# A seminar walk along the YdhG-like domain interface

Our target is the YdhG-like domain-containing protein from Geodermatophilaceae, and the stretch shown may be one domain of it.

Target sequence: MDVDEWFAAAGDRAGELRRVDALVQAAAPGIDRQLVPVGSGQMLGYGMMPYRPRSAKETTTWPLLALAAQKRHLSLYVCAVVDGEYLAESRAAALGKVSCGKSCIRFTSLDRVDTVALDQLVRDAVASTADGRNAYSG

Starting binder, a 67-residue minibinder: GFKPFPPPSYELKIEILEGLLEDHDVEVLIKAGGKSRIYRLTQSNVRRILEEYESKAPEIYMRVIPN

Backbone model:
């Protein structure tokens, strides 16, 4: 399955997935993008980075950002801890009508999201990783 | 069957599983200390189960059960 097939398989949610994908690519021009396995499923991963392993011999990379769809919402995972804080959680108050955990932003549509804040979050995640300030990378 | 569940941190594993649980029944197979155990996850137990194993260097496998 390639990325276009992955979008098409999302049915009614394909349009919103493509809108989020467009936002990520605009915020991070040239970011790599590939499907990543998660158990029996897949997510769309962006910015594959070296993962700092705790004990693993096999885990060498993980995406900085990952996009998934559930029946009632989309999830954007931000794999970044910067200055001792989960980056997504630190921005939650600015993101609009979202449910935000420590690393996961969940929303029903981009129309409910402050897209200026989301754009800035993606830019900051990329910059922090490039600068060696993302505790998950490296 | 059960497949490797690769997210690198326990918080990412928990949050991804929480998302899957909204749409699916989910089971994990956890191997630690020479023992294996299968758990049926729910929104109410996923964090507790995963955090219990955080210090034990487990191997975690996952499957989605059709519903």
């Amino acid at each position: 399955m390639d990325v276009d097939e992955w979008f098409a398989a999302a049915g009614d949610r394909a349009g919103e997935l493509r809108r989020v994908d467009a936002l990520v690519q605009a915020a991070a021009p040239g970011i790599d993008r590939q499907l990543v396995p998660v158990g029996s499923g897949q997510m769309l991963g962006y910015g594959m980075m070296p993962y700092r392993p705790r004990s693993a011999k096999e885990t060498t990379t993980w995406p900085l950002l990952a996009l998934a769809a559930q029946k009632r919402h989309l999830s954007l995972y931000v794999c970044a801890v910067v200055d001792g804080e989960y980056l997504a959680e630190s921005r939650a108050a600015a993101l609009g009508k979202v449910s935000c955990g420590k690393s996961c932003i969940r929303f029903t549509s981009l129309d409910r999201v402050d897209t200026v804040a989301l754009d800035q979050l993606v830019r900051d995640a990329v910059a922090s990783t490039a600068d060696g300030r993302n505790a998950y990378s490296g | 069957g059960f497949k490797p569940f690769p997210p690198p941190s326990y918080e990412l594993k928990i949050e991804i599983l929480e998302g899957l649980l909204e749409d699916h029944d989910v089971e994990v197979l956890i191997k630690a200390g020479g023992k294996s155990r299968i758990y049926r996850l729910t929104q109410s137990n996923v964090r507790r189960i995963l955090e219990e194993y955080e210090s034990k260097a487990p191997e975690i496998y996952m499957r989605v059960i059709p519903n």

Everything that follows is computed, not measured: a structure prediction model supplies the structures, and each effect is read by comparing how it scores the interfaces.

## The N-terminal loop

Trial 1 is S9N. Here the parent sequence, meaning the best design so far, is simply the starting binder. Its Ser9 sits in the loop just before the first helix, where it hydrogen-bonds to the target's Tyr136 and rests against that ring. The swap puts a longer amide in place of a small hydroxyl.

As a result of S9N, predicted affinity toward the target is gained, by a plain margin. The binder's Asn9 now hydrogen-bonds to the target's Tyr86 while still lying against Tyr136. Nearby, the binder's Leu12 picks up Tyr136, and Glu15 gives up its packing against Ser103. A likely reason is reach: the longer polar side chain can engage a second tyrosine. S9N is carried forward.

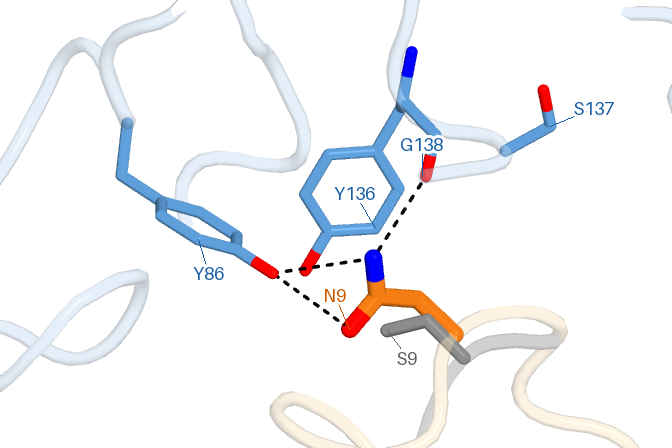
Close-up of S9N, with the old side chain in gray, the new one in orange, and the target's Tyr86, Tyr136, Ser137 and Gly138 in blue. Dashes in these pictures mark polar contacts in a single prediction; only those that persist from model to model count as bonds in the text.

Trial 2 is P7F, two residues back in the same loop. The binder's Pro7 lies flat against the target's Trp62. Phenylalanine offers a larger, aromatic surface to the same tryptophan.

Predicted binding of the binder after P7F is far worse than that of the parent sequence. Phe7 does reach Trp62, and Val38 as well. But its neighbors pay: the binder's Phe5 loses Val38, and Pro6 loses Trp62. Two small gains, Asn9 bonding to the backbone of Ser137 and Glu15 touching Ser103, don't make up for it. The ring probably takes space the neighboring loop residues were using. The parent sequence keeps Pro7.

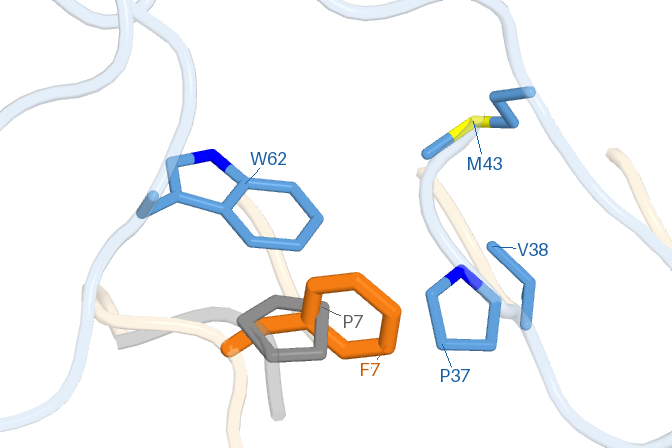
Close-up of P7F, with the target's Pro37, Val38, Met43 and Trp62 drawn.

## Along the first helix

Trial 3 is E22R, well down the first helix. The binder's Glu22 hydrogen-bonds to the target's His73 and packs beside it. The swap reverses the charge and lengthens the side chain.

Per the model, binding after E22R, relative to the parent sequence, moves downward, by a plain step. Notice that Arg22 keeps both the hydrogen bond and the packing with His73. What's new is a positive charge close to the target's Arg106, and repulsion between the two is the likely cost. Farther up the helix, the binder's Ile16 also trades Trp62 for Met43. The swap is dropped.

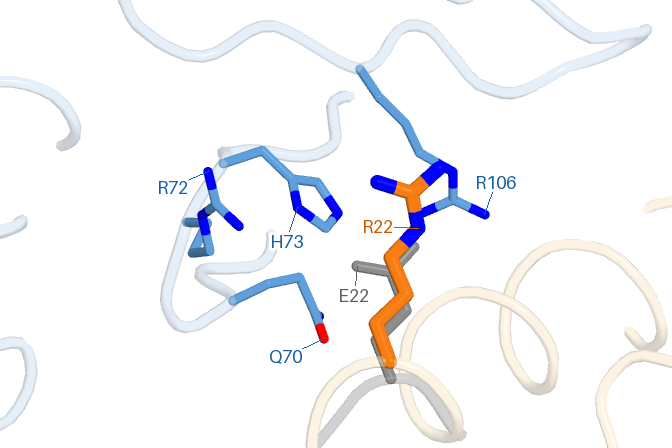
Close-up of E22R, with the target's Gln70, Arg72, His73 and Arg106 drawn.

Trial 4 is L12Q, near the start of the helix. The binder's Leu12 is in a crowd: it touches the target's Trp62, Tyr77, Cys79 and Tyr136. The swap exchanges a greasy side chain for a polar one of similar length. Pause and guess, if you like.

Note re L12Q: it improves predicted affinity for the target, plainly. Gln12 hydrogen-bonds to Trp62 and packs against Cys79 and Ser103. The binder's Pro8 gains contact with Cys79 and Ser137. The loop shifts too: the backbone bond to Tyr51 passes from Pro8 to Pro6, while Lys3 and Phe5 lose their contacts with Gly39 and Val38. My inference is that this spot, though ringed by aromatics, has polar groups that glutamine can pair with and leucine can't. L12Q joins the parent sequence.

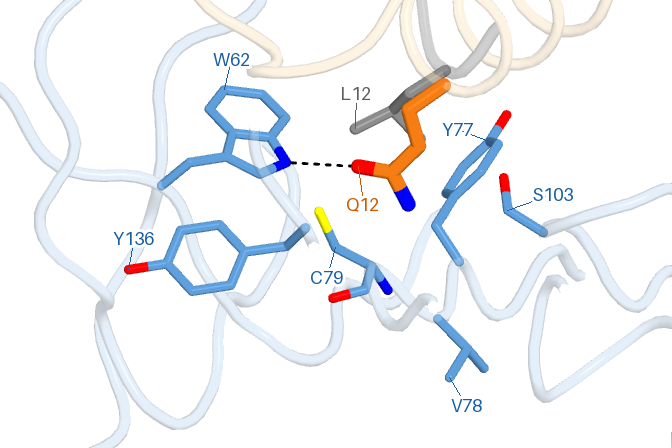
Close-up of L12Q, with the target's Trp62, Tyr77, Val78, Cys79, Ser103 and Tyr136 drawn.

## The loop again, and the third strand

Trial 5 is N9E, back at the position of the first trial. In the current parent sequence, the binder's Asn9 side chain hydrogen-bonds to the backbone of the target's Tyr136. Glutamate is longer by one carbon and carries a negative charge.

With N9E, this binder is predicted to grip the target far worse. That may surprise you, because Glu9 hydrogen-bonds to both Tyr86 and Tyr136 and packs against both. The losses are next door: Pro6 gives up its backbone bond to Tyr51, and Pro8 comes away from Tyr136 and Ser137. Perhaps the extra length pushes the loop off its seat. Asn9 stays.

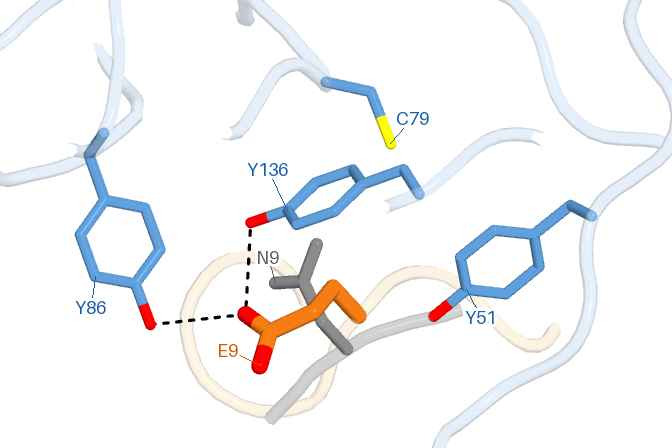
Close-up of N9E, with the target's Tyr51, Cys79, Tyr86 and Tyr136 drawn.

Trial 6 is E59L, on the third strand, at the edge of things. The binder's Glu59 only grazes the target's Ser55. The swap removes a charge and puts in a hydrophobic side chain.

Computed E59L vs. the parent sequence; outcome negative for binding, by a plain margin. Leu59 makes no lasting contact with the target. Meanwhile Asn9 gains a hydrogen bond and packing with Tyr86, and Gln12 gains Tyr77, which ought to help if anything. So the contacts don't explain this result, and I'll leave it there. Glu59 stays.

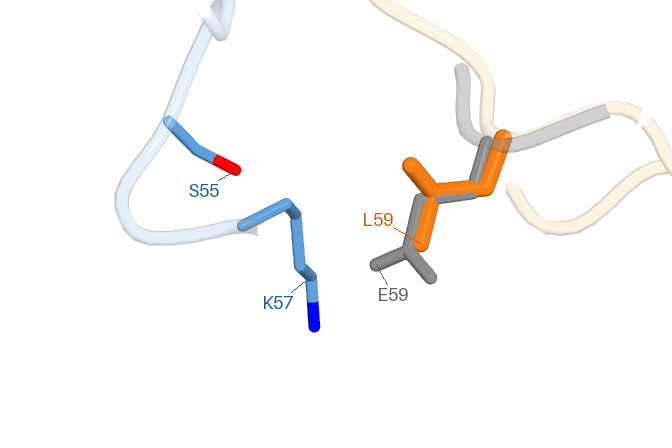
Close-up of E59L, with the target's Ser55 and Lys57 drawn.

Trial 7 is P6V, in the loop. The binder's Pro6 holds the target's Tyr51 through a backbone hydrogen bond and packs against Trp62. Valine is similar in bulk, but branched and without proline's rigid ring.

As a result of P6V, predicted affinity toward the target is gained, again plainly. Val6 itself keeps exactly the same contacts, the backbone bond to Tyr51 and the packing on Trp62. The additions are elsewhere: Asn9 now bonds to and packs against Tyr86, and the binder's Met62 reaches Val38. The benefit may come through those neighbors, though the contacts can't prove it. P6V is carried forward.

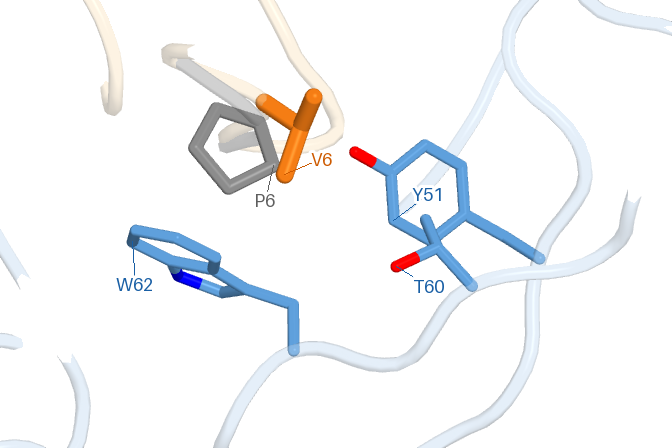
Close-up of P6V, with the target's Tyr51, Thr60 and Trp62 drawn.

## Between the helix and the loop

Trial 8 is E15D, in the first helix. The binder's Glu15 is the busiest residue we'll meet. It packs along the target's Gly101, Lys102, Ser103 and Cys104. Its side chain hydrogen-bonds to the backbone of the last three and to the side chain of Ser103, and its own backbone bonds to Arg106. Aspartate keeps the charge on a shorter arm.

Predicted binding of the binder after E15D is about on par with that of the parent sequence. Asp15 gives up Gly101 and Lys102, yet it keeps Cys104, both kinds of bond to Ser103, and the backbone bond to Arg106. It also touches Tyr77, and Gln12 adds a bond to the backbone of Ser103. The retained acid probably preserves what matters most. With no clear gain, Glu15 stays.

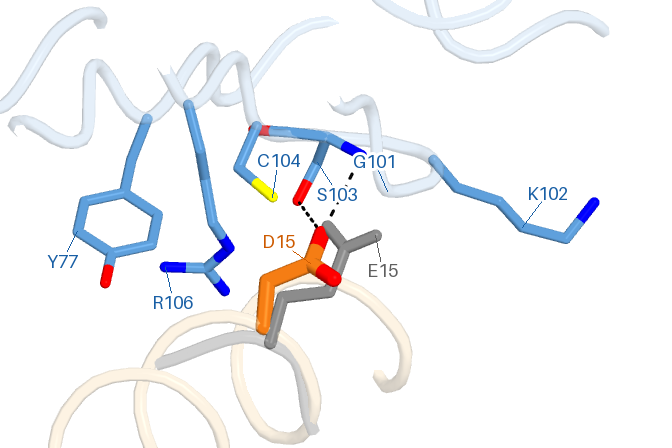
Close-up of E15D, with the target's Tyr77, Gly101, Lys102, Ser103, Cys104 and Arg106 drawn.

Trial 9 is Q12R. The binder's Gln12 now hydrogen-bonds to the target's Trp62 and Ser103 and packs against Cys79 and Ser103. Arginine is also polar, but longer and positively charged.

Per the model, binding after Q12R, relative to the parent sequence, moves sharply downward. The model can't settle on where this variant sits, so there are no new contacts to trust. A plausible reading is that the enclosed spot has no room for a longer, charged side chain. Gln12 remains.

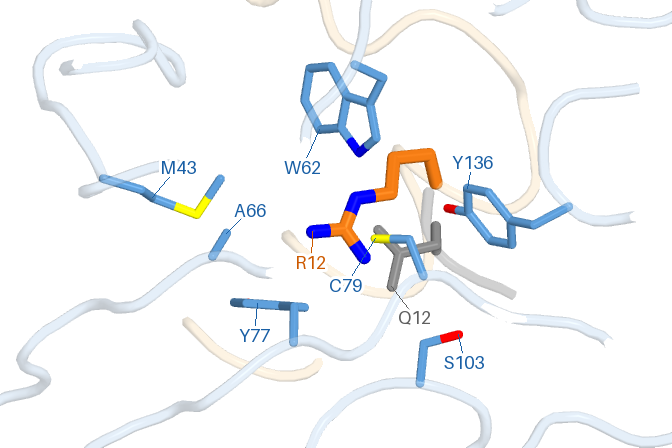
Close-up of Q12R, with the target's Met43, Trp62, Ala66, Tyr77, Cys79, Ser103 and Tyr136 drawn.

Trial 10 is K3Y, near the binder's N-terminus. Lys3 makes only glancing contact with the target's Gly39. Tyrosine brings a broad ring to the same edge.

Note re K3Y: it leaves predicted affinity for the target about as is. Tyr3 does lie against Gly39 and Ser40, so there is more contact than before. Those are small residues at the rim, and they probably give a ring little to hold. The parent sequence keeps Lys3.

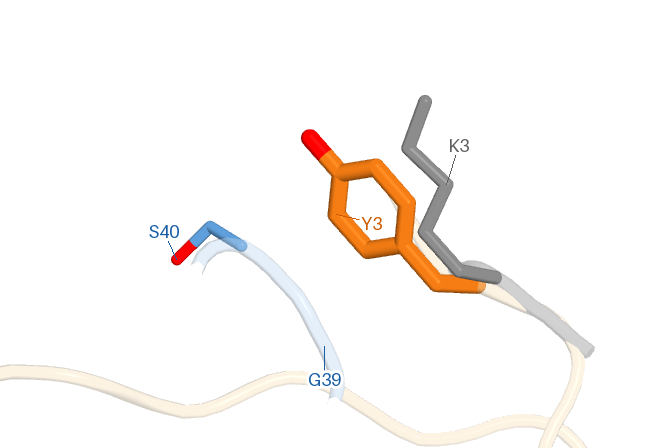
Close-up of K3Y, with the target's Gly39 and Ser40 drawn.

Trial 11 is P8F. The binder's Pro8 is wedged in the middle of the loop's footprint, touching the target's Tyr51, Trp62, Cys79, Tyr136 and Ser137. Phenylalanine is much bulkier.

With P8F, this binder is predicted to grip the target far worse. Phe8 turns to Val38, Met43 and Trp62, leaving four of the five old partners. Val6 loses both its backbone bond to Tyr51 and its packing on Trp62, and Asn9 loses its bond to the backbone of Tyr136. The ring is likely too big for the space proline filled. Pro8 stays.

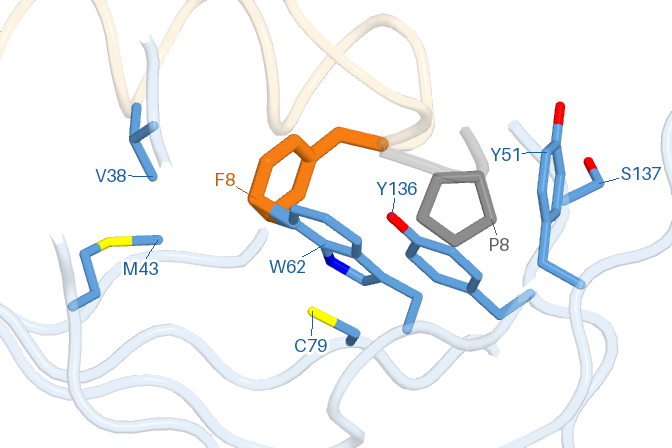
Close-up of P8F, with the target's Val38, Met43, Tyr51, Trp62, Cys79, Tyr136 and Ser137 drawn.

## The helix face and the tyrosine pair

Trial 12 is I16F. The binder's Ile16, one turn of helix past Gln12, packs against the target's Trp62 and Tyr77. You might expect a ring to enjoy two aromatic neighbors.

Computed I16F vs. the parent sequence; outcome strongly negative for binding. Again the model finds no placement it trusts, so the contacts of Phe16 can't be read. Size is the natural suspect, since phenylalanine is bulkier than isoleucine. Ile16 stays.

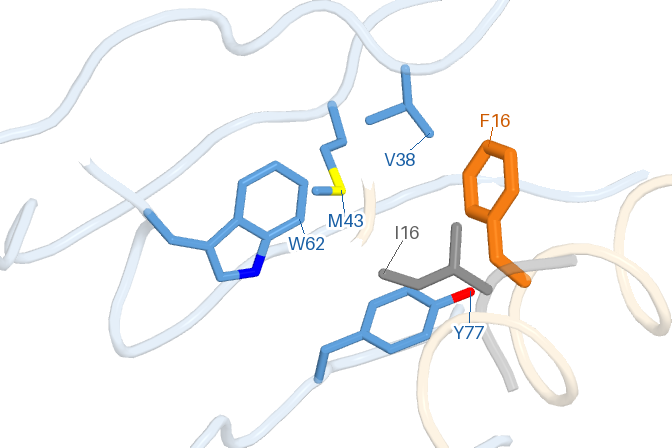
Close-up of I16F, with the target's Val38, Met43, Trp62 and Tyr77 drawn.

Trial 13 is P8Y, so Pro8 again, with the same five target neighbors. This time the incoming ring carries a hydroxyl.

As a result of P8Y, predicted affinity toward the target is lost, by a large margin. Tyr8 stays closer to home than phenylalanine did: it keeps Tyr51, Trp62 and Tyr136, and its backbone bonds to Tyr51. Gln12 even gains a bond to Tyr136. But Asn9 loses its bond to the backbone of Tyr136, Ile16 loses Trp62, and Ala57 loses Arg54. Two different rings fail here in the model, which points to bulk. The swap is dropped.

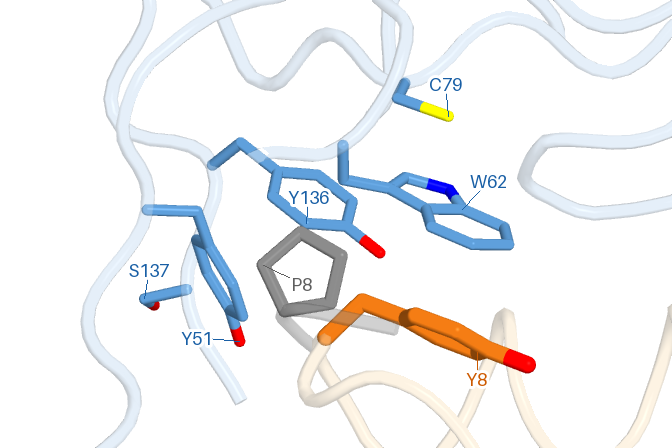
Close-up of P8Y, with the target's Tyr51, Trp62, Cys79, Tyr136 and Ser137 drawn.

Trial 14 is E22Q. We return to the binder's Glu22, bonded to and packed beside the target's His73. Glutamine has nearly the same shape, without the charge.

Predicted binding of the binder after E22Q is about on par with that of the parent sequence. Gln22 makes the same hydrogen bond and the same packing with His73. So the negative charge seems dispensable here, which fits the idea that arginine suffered for its positive one. Glu22 stays.

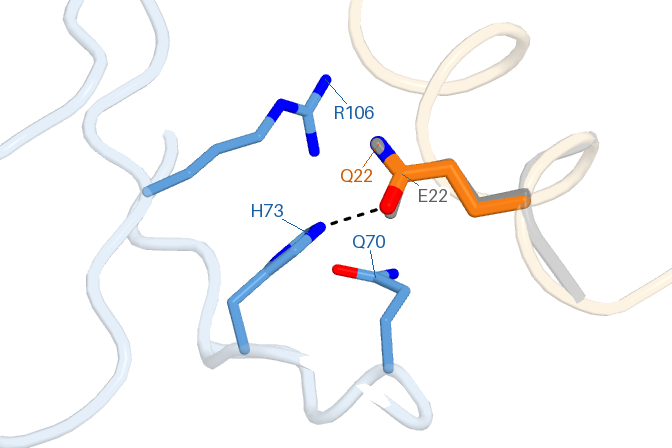
Close-up of E22Q, with the target's Gln70, His73 and Arg106 drawn.

Trial 15 is L20Q. The binder's Leu20 packs against one target residue, Val38. Glutamine is of similar length, but polar.

Per the model, binding after L20Q, relative to the parent sequence, moves far downward. Gln20 still touches Val38. Up the helix, though, Gln12 drops Cys79 and Ser103 for Tyr77 and Tyr136, and Pro8 loses Cys79. A polar side chain probably suits a valine poorly. Leu20 stays.

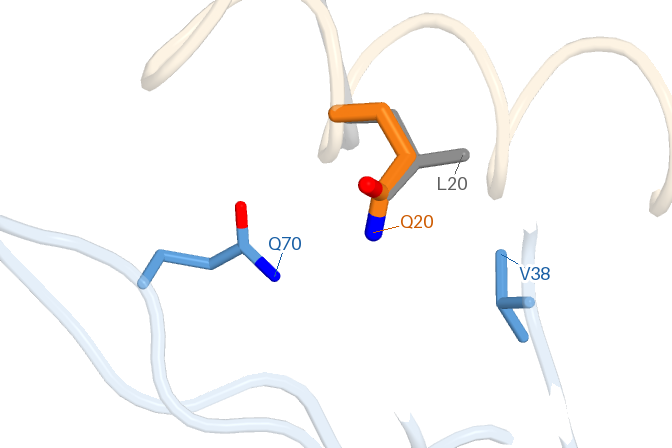
Close-up of L20Q, with the target's Val38 and Gln70 drawn.

Trial 16 is G19K. The binder's Gly19 comes just within range of the target's Gln70, Tyr77 and Arg106. Lysine adds a long, positively charged chain where there was none.

Note re G19K: it greatly weakens predicted affinity for the target. No trustworthy placement comes back, so we have no contacts to inspect. Both bulk at a close approach and a positive charge near Arg106 could contribute. Gly19 stays.

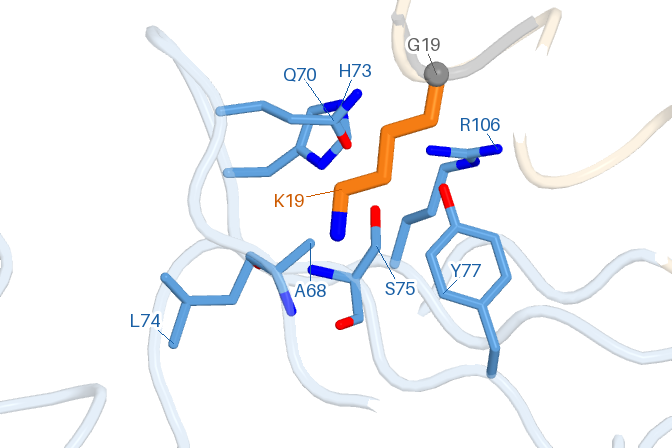
Close-up of G19K, the variant laid onto the earlier design's pose, with the target's Ala68, Gln70, His73, Leu74, Ser75, Tyr77 and Arg106 drawn.

Trial 17 is N9D. The binder's Asn9 now hydrogen-bonds to and packs against the target's Tyr86, and also bonds to the backbone of Tyr136. Aspartate matches it in size and adds a negative charge.

With N9D, this binder is predicted to grip the target about the same. Asp9 bonds to and packs against both Tyr86 and Tyr136. Compare glutamate, also acidic but longer, which fared far worse: length looks like the likelier problem than charge. Asn9 stays.

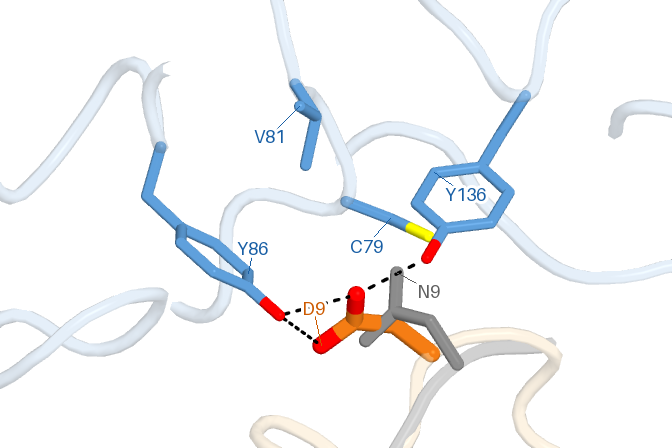
Close-up of N9D, with the target's Cys79, Val81, Tyr86 and Tyr136 drawn.

Trial 18 is Q12A. The binder's Gln12, with its bonds to the target's Trp62 and Ser103, is cut back to a methyl group.

Computed Q12A vs. the parent sequence; outcome strongly negative for binding. Ala12 touches only Tyr136. Both hydrogen bonds go, Pro8 loses Cys79, and Asn9 loses Tyr86 altogether. Alanine is simply too short and nonpolar to replace the amide's bonds. Gln12 stays.

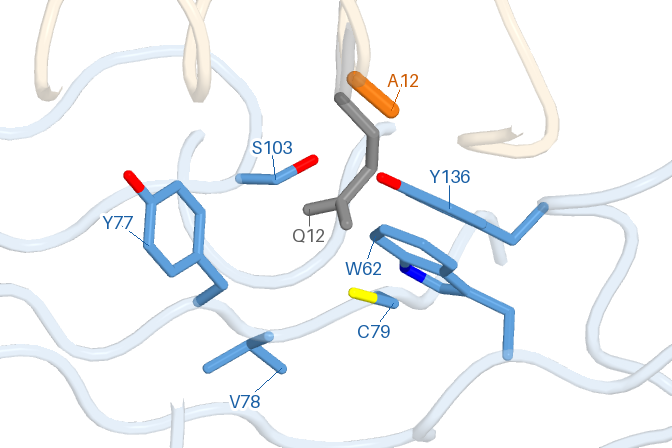
Close-up of Q12A, with the target's Trp62, Tyr77, Val78, Cys79, Ser103 and Tyr136 drawn.

That was the last trial. The best design overall is the starting binder with S9N, L12Q and P6V, and it is predicted to bind far better than the start.

Final design: GFKPFVPPNYEQKIEILEGLLEDHDVEVLIKAGGKSRIYRLTQSNVRRILEEYESKAPEIYMRVIPN

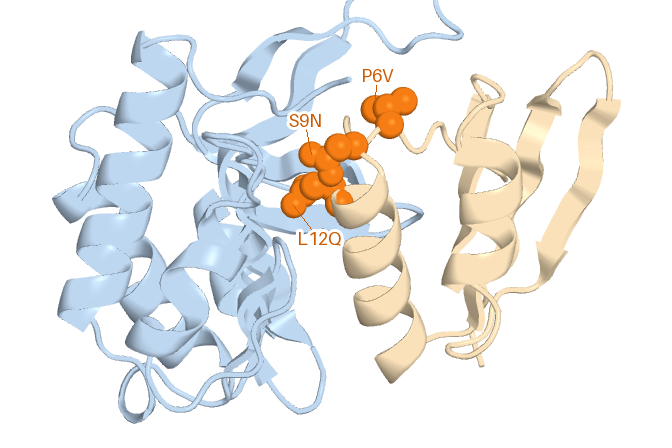
The whole final complex, with the target in pale blue, the binder in pale orange, and the side chains that differ from the start as orange spheres.

## What this target wants from a binder

The predictions favor a compact loop against the target's Trp62 and Tyr51. Pro7 and Pro8 are best left alone, since every aromatic tried there is predicted to be far worse. At position 6, valine is favored over proline.

At position 9, they favor a short polar side chain facing Tyr86 and Tyr136. Asparagine beats serine, aspartate does about as well, and glutamate seems too long.

At position 12, they favor glutamine, bonded to Trp62 and Ser103. Leucine, arginine and alanine all do worse, so neither grease, nor positive charge, nor a stub will serve.

Farther down the helix, keep an acid at 15 for Ser103 and its neighbors; glutamate and aspartate look equivalent. Keep Ile16 and Leu20 as hydrophobic contacts to Trp62, Tyr77 and Val38, and keep Gly19 small. At 22, glutamate or glutamine suits His73, while positive charge near Arg106 is best avoided. Glu11 and Asp23 also touch the target, at Tyr86 and Lys102 and at Gln70 and Lys71, but they were never varied, so their worth is untested.

At the rim, position 3 seems tolerant, and the cost of changing Glu59 remains unexplained. The broader lesson is that added contact alone doesn't predict a gain: a new side chain also has to leave its neighbors in place.